Researcher: The target is a protein from Acetobacter okinawensis containing a lysozyme inhibitor LprI-like N-terminal domain. The site is a largely helical face.

Target sequence: MSTGDAAQGVNYAMIACMTHEDTQQDKQLNQAYKATMSRLGPAQKTALRESERAWIKNRSAPCDKKLAGEDGQMAQVDAAGCHLDETINRIIFIENYK

Starting minibinder, 91 residues: NSMSSKEIDEFIEKLLEEVKLLIKLLRKFVEFYRKHRNKTMSEFLAEVFISAFETYLKDAKSVDHPYKEFLASIIKGNIEFLEELLKEIRA

Co-folded model of the target and the binder:
Amino acid sequence: MSTGDAAQGVNYAMIACMTHEDTQQDKQLNQAYKATMSRLGPAQKTALRESERAWIKNRSAPCDKKLAGEDGQMAQVDAAGCHLDETINRIIFIENYK
Amino acid sequence: NSMSSKEIDEFIEKLLEEVKLLIKLLRKFVEFYRKHRNKTMSEFLAEVFISAFETYLKDAKSVDHPYKEFLASIIKGNIEFLEELLKEIRA
């Protein structure tokens, strides 16, 4: 392989790895949500449910801005990394919810 | 027919741009590894990066051009970095 294809193959591998890890973290998020909900009182459950609904609706917006960035070849890698970080941050929020 | 001087220049310029992209991707990979410490995926990615840089090293060495040694030096430096990182990942 003499040109171009090597870097593009790496790009694809990066996206696949980050996307796979985000999927794993999304499973952890669902588990954290269920565990936290089980320990909350009625008012807290209502508040967290509304917060989670809003978060799901808006989770992609800050990361999708990276897809519009001037570095088109890096855009998907940057967006995938952003999504992963957002998922991890949400897990922490939910686990510490009171 | 063999490449003209102009074609060799264009080949090296394109190769430099591809190496620059690969280095940008490498920086993101390092961030990914440091943040998430997923050893299996990071070992795989490090090997993919090494293979890609080795391909570009062969491309750089395939032509006679004043930038040949400069480009090869940059590529070799990144391979050495990845080999050290791979040792850390496997530890």

How do they meet?

Modeller: Every structure and binding outcome here is a computer prediction, and none is measured. The binder's first two helices lie against a mostly nonpolar strip of the target that includes A6, A7, V10, M14 and C17. Helix 1 also reaches target M74 and L84, and its lysines pair with target D71, D78 and D85.

Researcher: In round one, what does E18D+L21F+F29M do to the strength of the complex?

Modeller: It is predicted to strengthen it, and this variant becomes the current lead. All three mutations are in helix 1. Binder F21 keeps leucine's contacts with target A7 and Q73, and its larger ring also reaches target N11 and M74. Binder D18 only grazes target G4 and A7, as glutamate does, while binder M29 meets target M14 more lightly than phenylalanine. Since the mutations arrive together, none can take the credit.

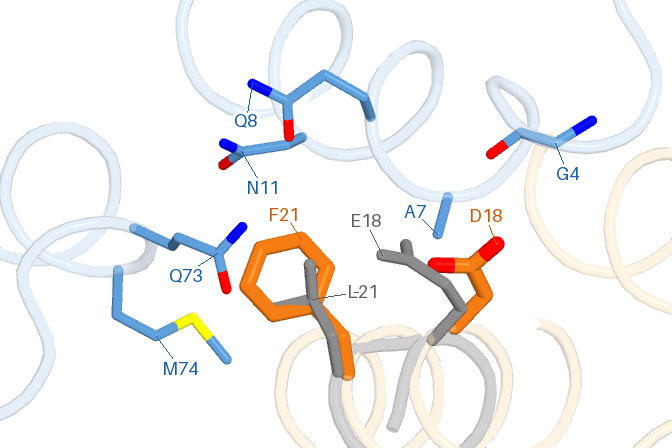
L21F and E18D near target G4, A7, N11, Q73 and M74, with old side chains gray, new ones orange and target residues blue. In every panel, a dashed line is a polar contact in that particular model; the text counts only contacts that most of the models share.

Researcher: Where does the L45N variant land relative to the current lead?

Modeller: Far below it in predicted binding, so leucine stays. From helix 2, binder L45 rests against target A13, M14 and C17, which asparagine hardly reaches. A polar amide is probably a poor partner for this greasy patch.

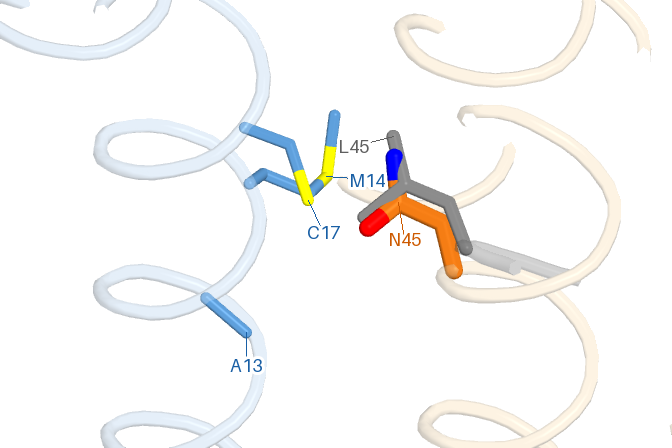
L45N beside target A13, M14 and C17.

Researcher: Does L22F+L25H+V48I strengthen or weaken the complex?

Modeller: It weakens the modelled complex greatly and is dropped. In helix 1, binder H25 hydrogen-bonds to target N11 but loses leucine's contact with target M14, while binder F22 adds target A6 to A7 and V10. Binder I48, in helix 2, stays on target V10. Binder F21 leaves target N11 and M74, suggesting that the new rings disturb the packing nearby.

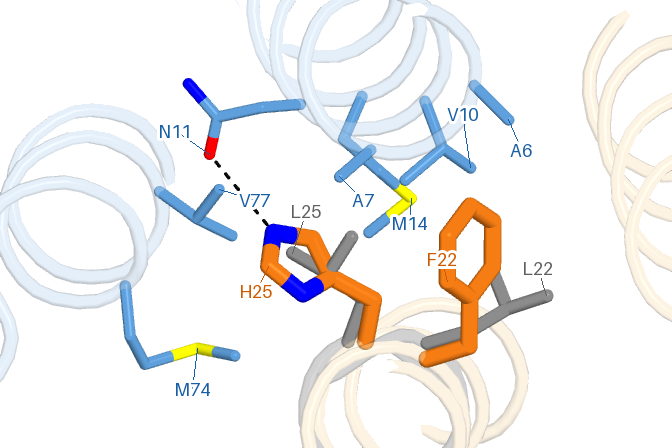
L25H and L22F among target A6, A7, V10, N11, M14 and M74.

Researcher: Does F21V do anything to binding at all?

Modeller: Not really: it is predicted to be neutral, and the current lead keeps F21. Valine only brushes target A7 and M74, giving up the ring's packing on those and on target N11 and Q73. That packing seems dispensable, so it is a doubtful explanation for the gain in round one.

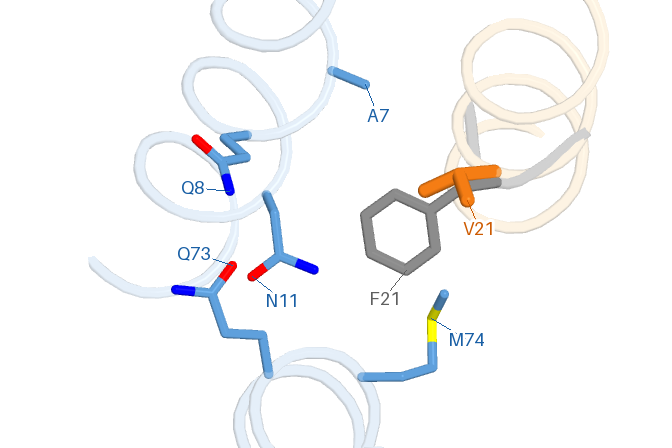
F21V facing target A7, N11, Q73 and M74.

Researcher: Which direction does the predicted affinity move with L22Y?

Modeller: Sharply downward, so L22 stays. Tyrosine keeps leucine's contacts with target A7 and V10 and adds hydrogen bonds to their backbone. However, binder F21 loses target A7, and binder A52 and T55 lose target A6. The bulkier side chain may prop the helices away from the target, costing more than the hydrogen bonds repay.

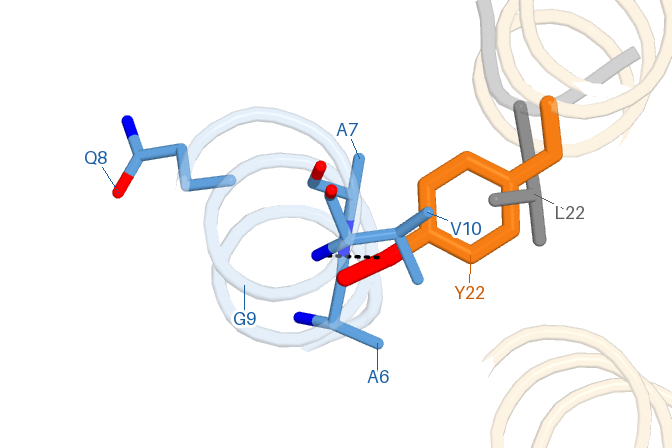
L22Y next to target A6, A7 and V10.

Researcher: What does H36T do to the strength of the complex?

Modeller: It strengthens it in the prediction, and H36T joins the current lead. Late in helix 1, histidine touches target D85 and I88, with a hydrogen bond to the aspartate. Threonine sits against target E21 instead. Binder K28, F32 and K35 gain packing on target V77, E21 and D85 respectively, though binder L25 and M41 shed some contacts. The smaller residue may let this end of the helix settle better.

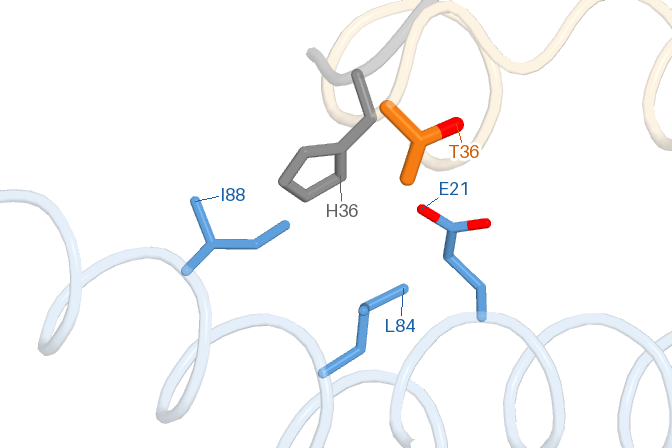
H36T near target E21, L84 and I88, with the old binder laid onto the new pose.

Researcher: Where does M29F land against the current lead?

Modeller: On par in computed binding, so M29 remains. Methionine and the original phenylalanine both lie against target M14, and either nonpolar side chain appears to serve.

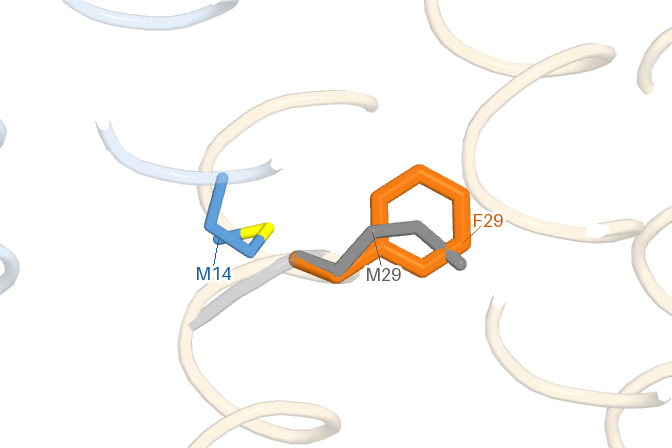
M29F beside target M14.

Researcher: Does L25I+T36A+V48D strengthen or weaken the complex?

Modeller: It is predicted to weaken it, and the current lead stands. Binder I25 keeps target V10, N11 and M74 but loses V77, while binder A36 still meets target E21. Binder D48 only skims target V10 and A13, where valine nestles against V10. A charge beside that nonpolar surface could be costly, but this round doesn't isolate it.

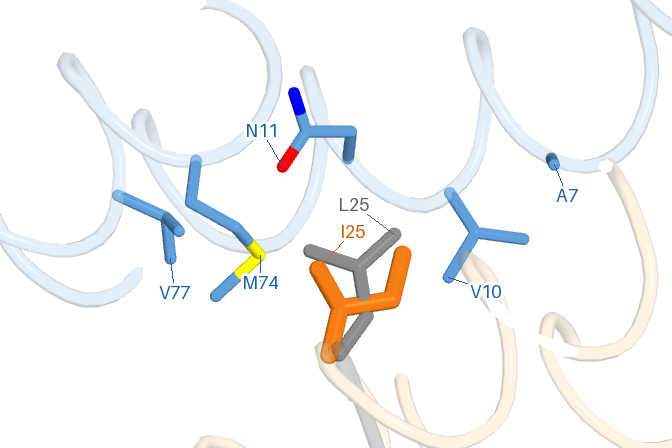
L25I among target V10, N11, M74 and V77.

Researcher: Does M41A affect binding at all?

Modeller: Not notably, by prediction, and it isn't adopted. Early in helix 2, methionine covers target C17 and H20. Alanine keeps only the cysteine, which binder F32 now touches too. A long side chain seems unnecessary here.

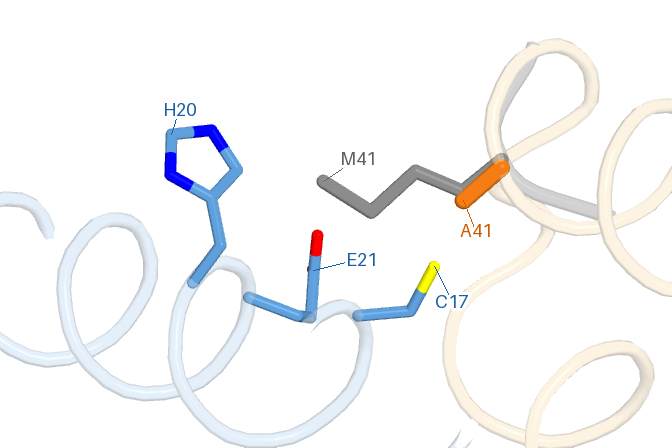
M41A near target C17, H20 and E21.

Researcher: Which way does affinity move with L22R+K35R+F44V?

Modeller: Predicted affinity falls steeply, so none is kept. Binder R22 hydrogen-bonds to the backbone of target A7 but puts a charged residue where leucine meets target V10, and binder F21 loses target A7 and N11. Binder R35 retains the salt bridge to target D85 and adds target I88 and N89. In helix 2, binder V44 loses phenylalanine's contact with target C17. Crowding at binder position 22 and a gap at 44 are both plausible causes.

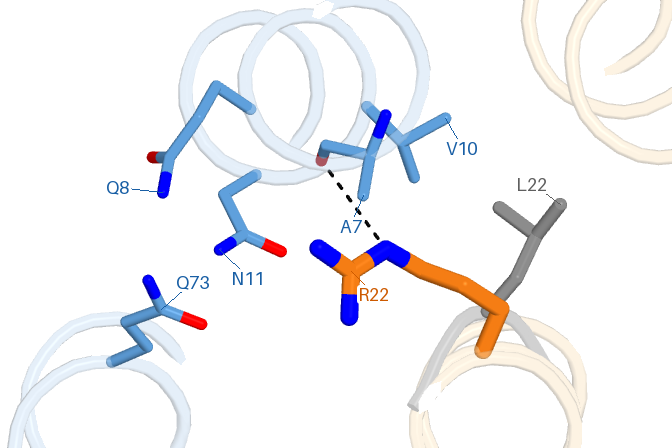
L22R beside target A7, V10, N11 and Q73.

Researcher: What does L15G+K35M+T36V do to the complex?

Modeller: It is expected to weaken it, and is set aside. Binder M35 lies against target L84, D85 and I88 but cannot form lysine's salt bridge. Binder V36 keeps target E21 and adds L84. Binder position 15 has no lasting target contact either way, though glycine could destabilize helix 1. That or the lost charge pair might outweigh the added packing.

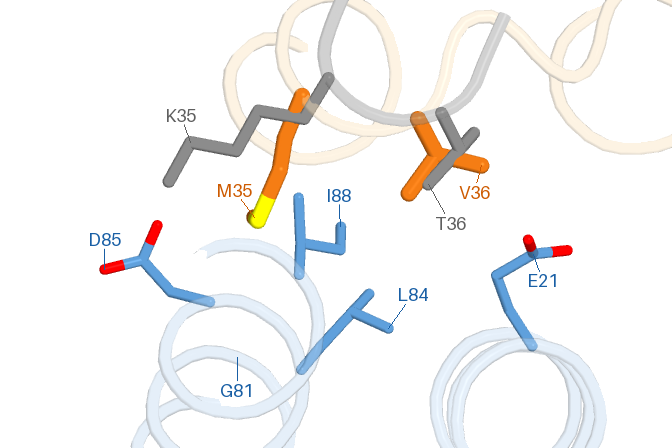
K35M and T36V near target E21, L84, D85 and I88.

Researcher: Where does L25Y+T36H+V48M land relative to the current lead?

Modeller: Far below it in the prediction, so nothing carries forward. Binder Y25 hydrogen-bonds to target N11 but loses target V10 and V77, and binder F21 loses target A7, N11 and Q73. Binder M48 shifts from target V10 to A13. Restoring binder H36 trades target E21 for L84 and I88, reversing an earlier favorable mutation. Reduced packing around target V10 may add to that cost.

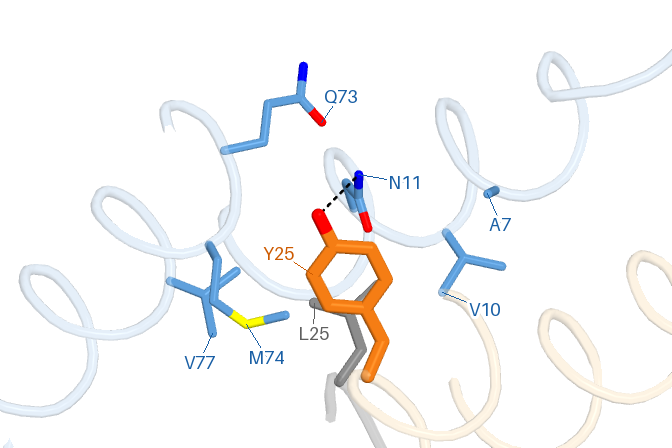
L25Y among target V10, N11, M74 and V77.

Researcher: Does L25M+F32L+A52G make the complex stronger or weaker?

Modeller: Weaker, as modelled, and the current lead is unchanged. Binder M25 keeps leucine's partners and adds target M14. In helix 1, binder L32 holds target M18 but lacks the ring's reach to target E21 and L84. In helix 2, binder G52 nearly loses alanine's contact with target A6. The two smaller residues may give up more than methionine adds.

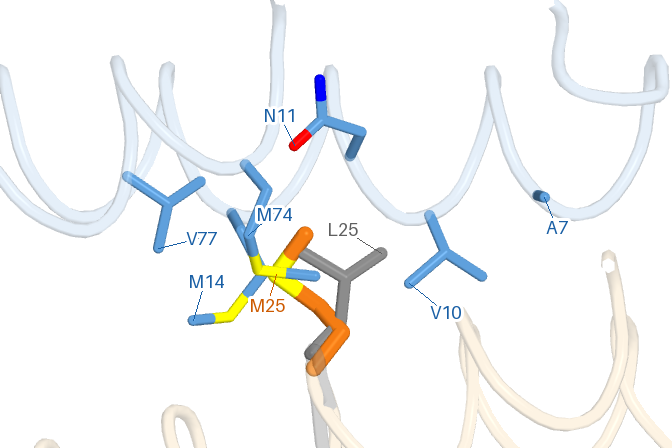
L25M facing target V10, N11, M14, M74 and V77.

Researcher: Does A52L do anything to binding?

Modeller: Yes, it greatly weakens predicted binding, so alanine stays. Leucine still touches target A6, but binder Y56 loses both its packing and its backbone hydrogen bond with target A7, and binder F21 loses target Q73. There seems to be too little room for leucine without displacing its neighbors.

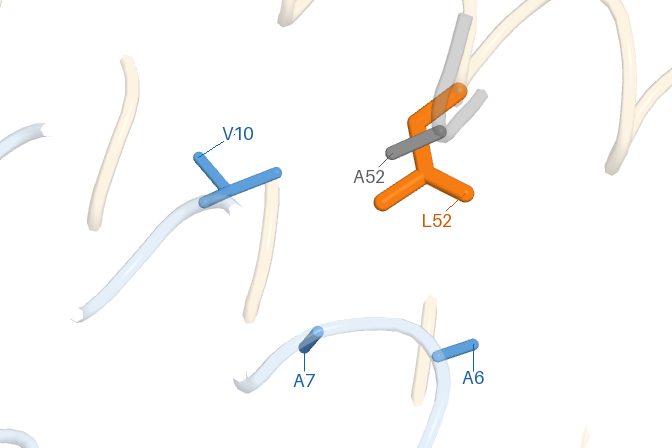
A52L next to target A6, A7 and V10.

Researcher: Which direction does affinity take with M29I+M41I+Y56V?

Modeller: Downward in the prediction, and the variant is dropped. Binder V56 touches target T3 in place of tyrosine's A6 and A7, and has no hydroxyl to bond with the target backbone. Binder I29 scarcely reaches target M14, and binder I41 keeps target C17 but loses H20. Binder positions 29 and 41 tolerate other mutations, which points toward the lost tyrosine without proving it responsible.

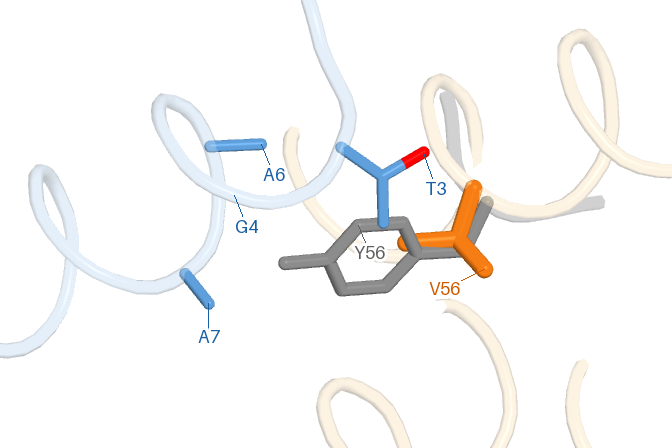
Y56V near target T3, G4, A6 and A7.

Researcher: What does K35Y+T36K+L45F do to the strength of the complex?

Modeller: Its computed strength drops a long way, so the current lead stands. Binder Y35 replaces the salt bridge to target D85 with a glancing contact, and binder K36 leaves target E21 without finding a steady partner. Binder F45 keeps target M14 and C17 but exchanges A13 for M18. Binder F32 and M41 also lose target E21 and H20 respectively, suggesting a poorer fit across this end of the site.

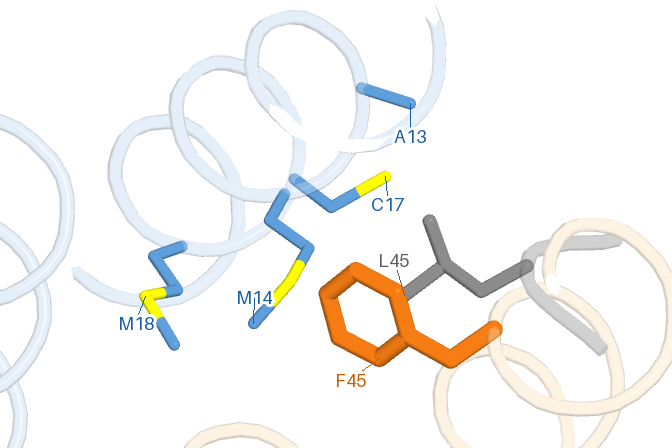
L45F beside target A13, M14, C17 and M18.

Researcher: Which design is best overall?

Modeller: The one carrying E18D+L21F+F29M+H36T. It is predicted to bind far better than the start, and its interface is modelled with confidence.

Final sequence: NSMSSKEIDEFIEKLLEDVKFLIKLLRKMVEFYRKTRNKTMSEFLAEVFISAFETYLKDAKSVDHPYKEFLASIIKGNIEFLEELLKEIRA

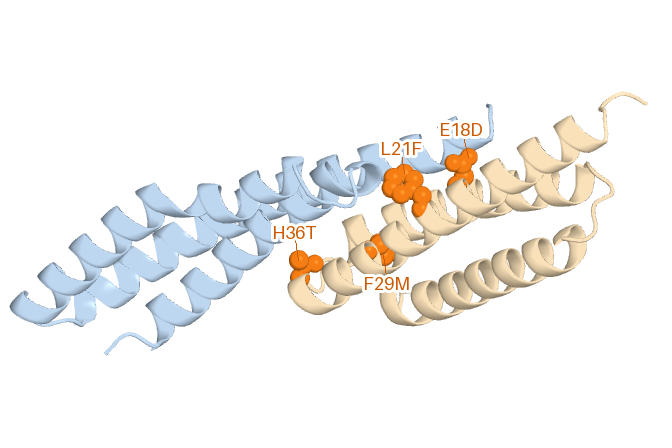
The whole final complex, with the target pale blue, the binder pale orange and side chains that differ from the start as orange spheres.

Researcher: What does this target want from a binder?

Modeller: The predictions favor closely fitting nonpolar side chains along the target strip from A6 to C17. Single mutations give the clearest support to binder L22 on target V10, binder L45 on target A13, M14 and C17, and the small binder A52 on target A6. Binder L25, the aromatic F32 and F44, the nonpolar V48 and the hydrogen-bonding Y56 also look worth keeping, though that evidence comes from combined mutations.

Alongside the strip, the best design pairs binder K24, K28 and K35 with target D71, D78 and D85, although no round isolates those salt bridges. Threonine is favored over histidine at binder position 36. There is latitude elsewhere in the binder: phenylalanine or valine at 21, methionine or phenylalanine at 29, and methionine or alanine at 41.

The predictions argue against extra bulk at binder positions 22 and 52, and against a polar amide at 45. They also caution against buying a hydrogen bond at binder position 22 or 25 at the price of the surrounding packing.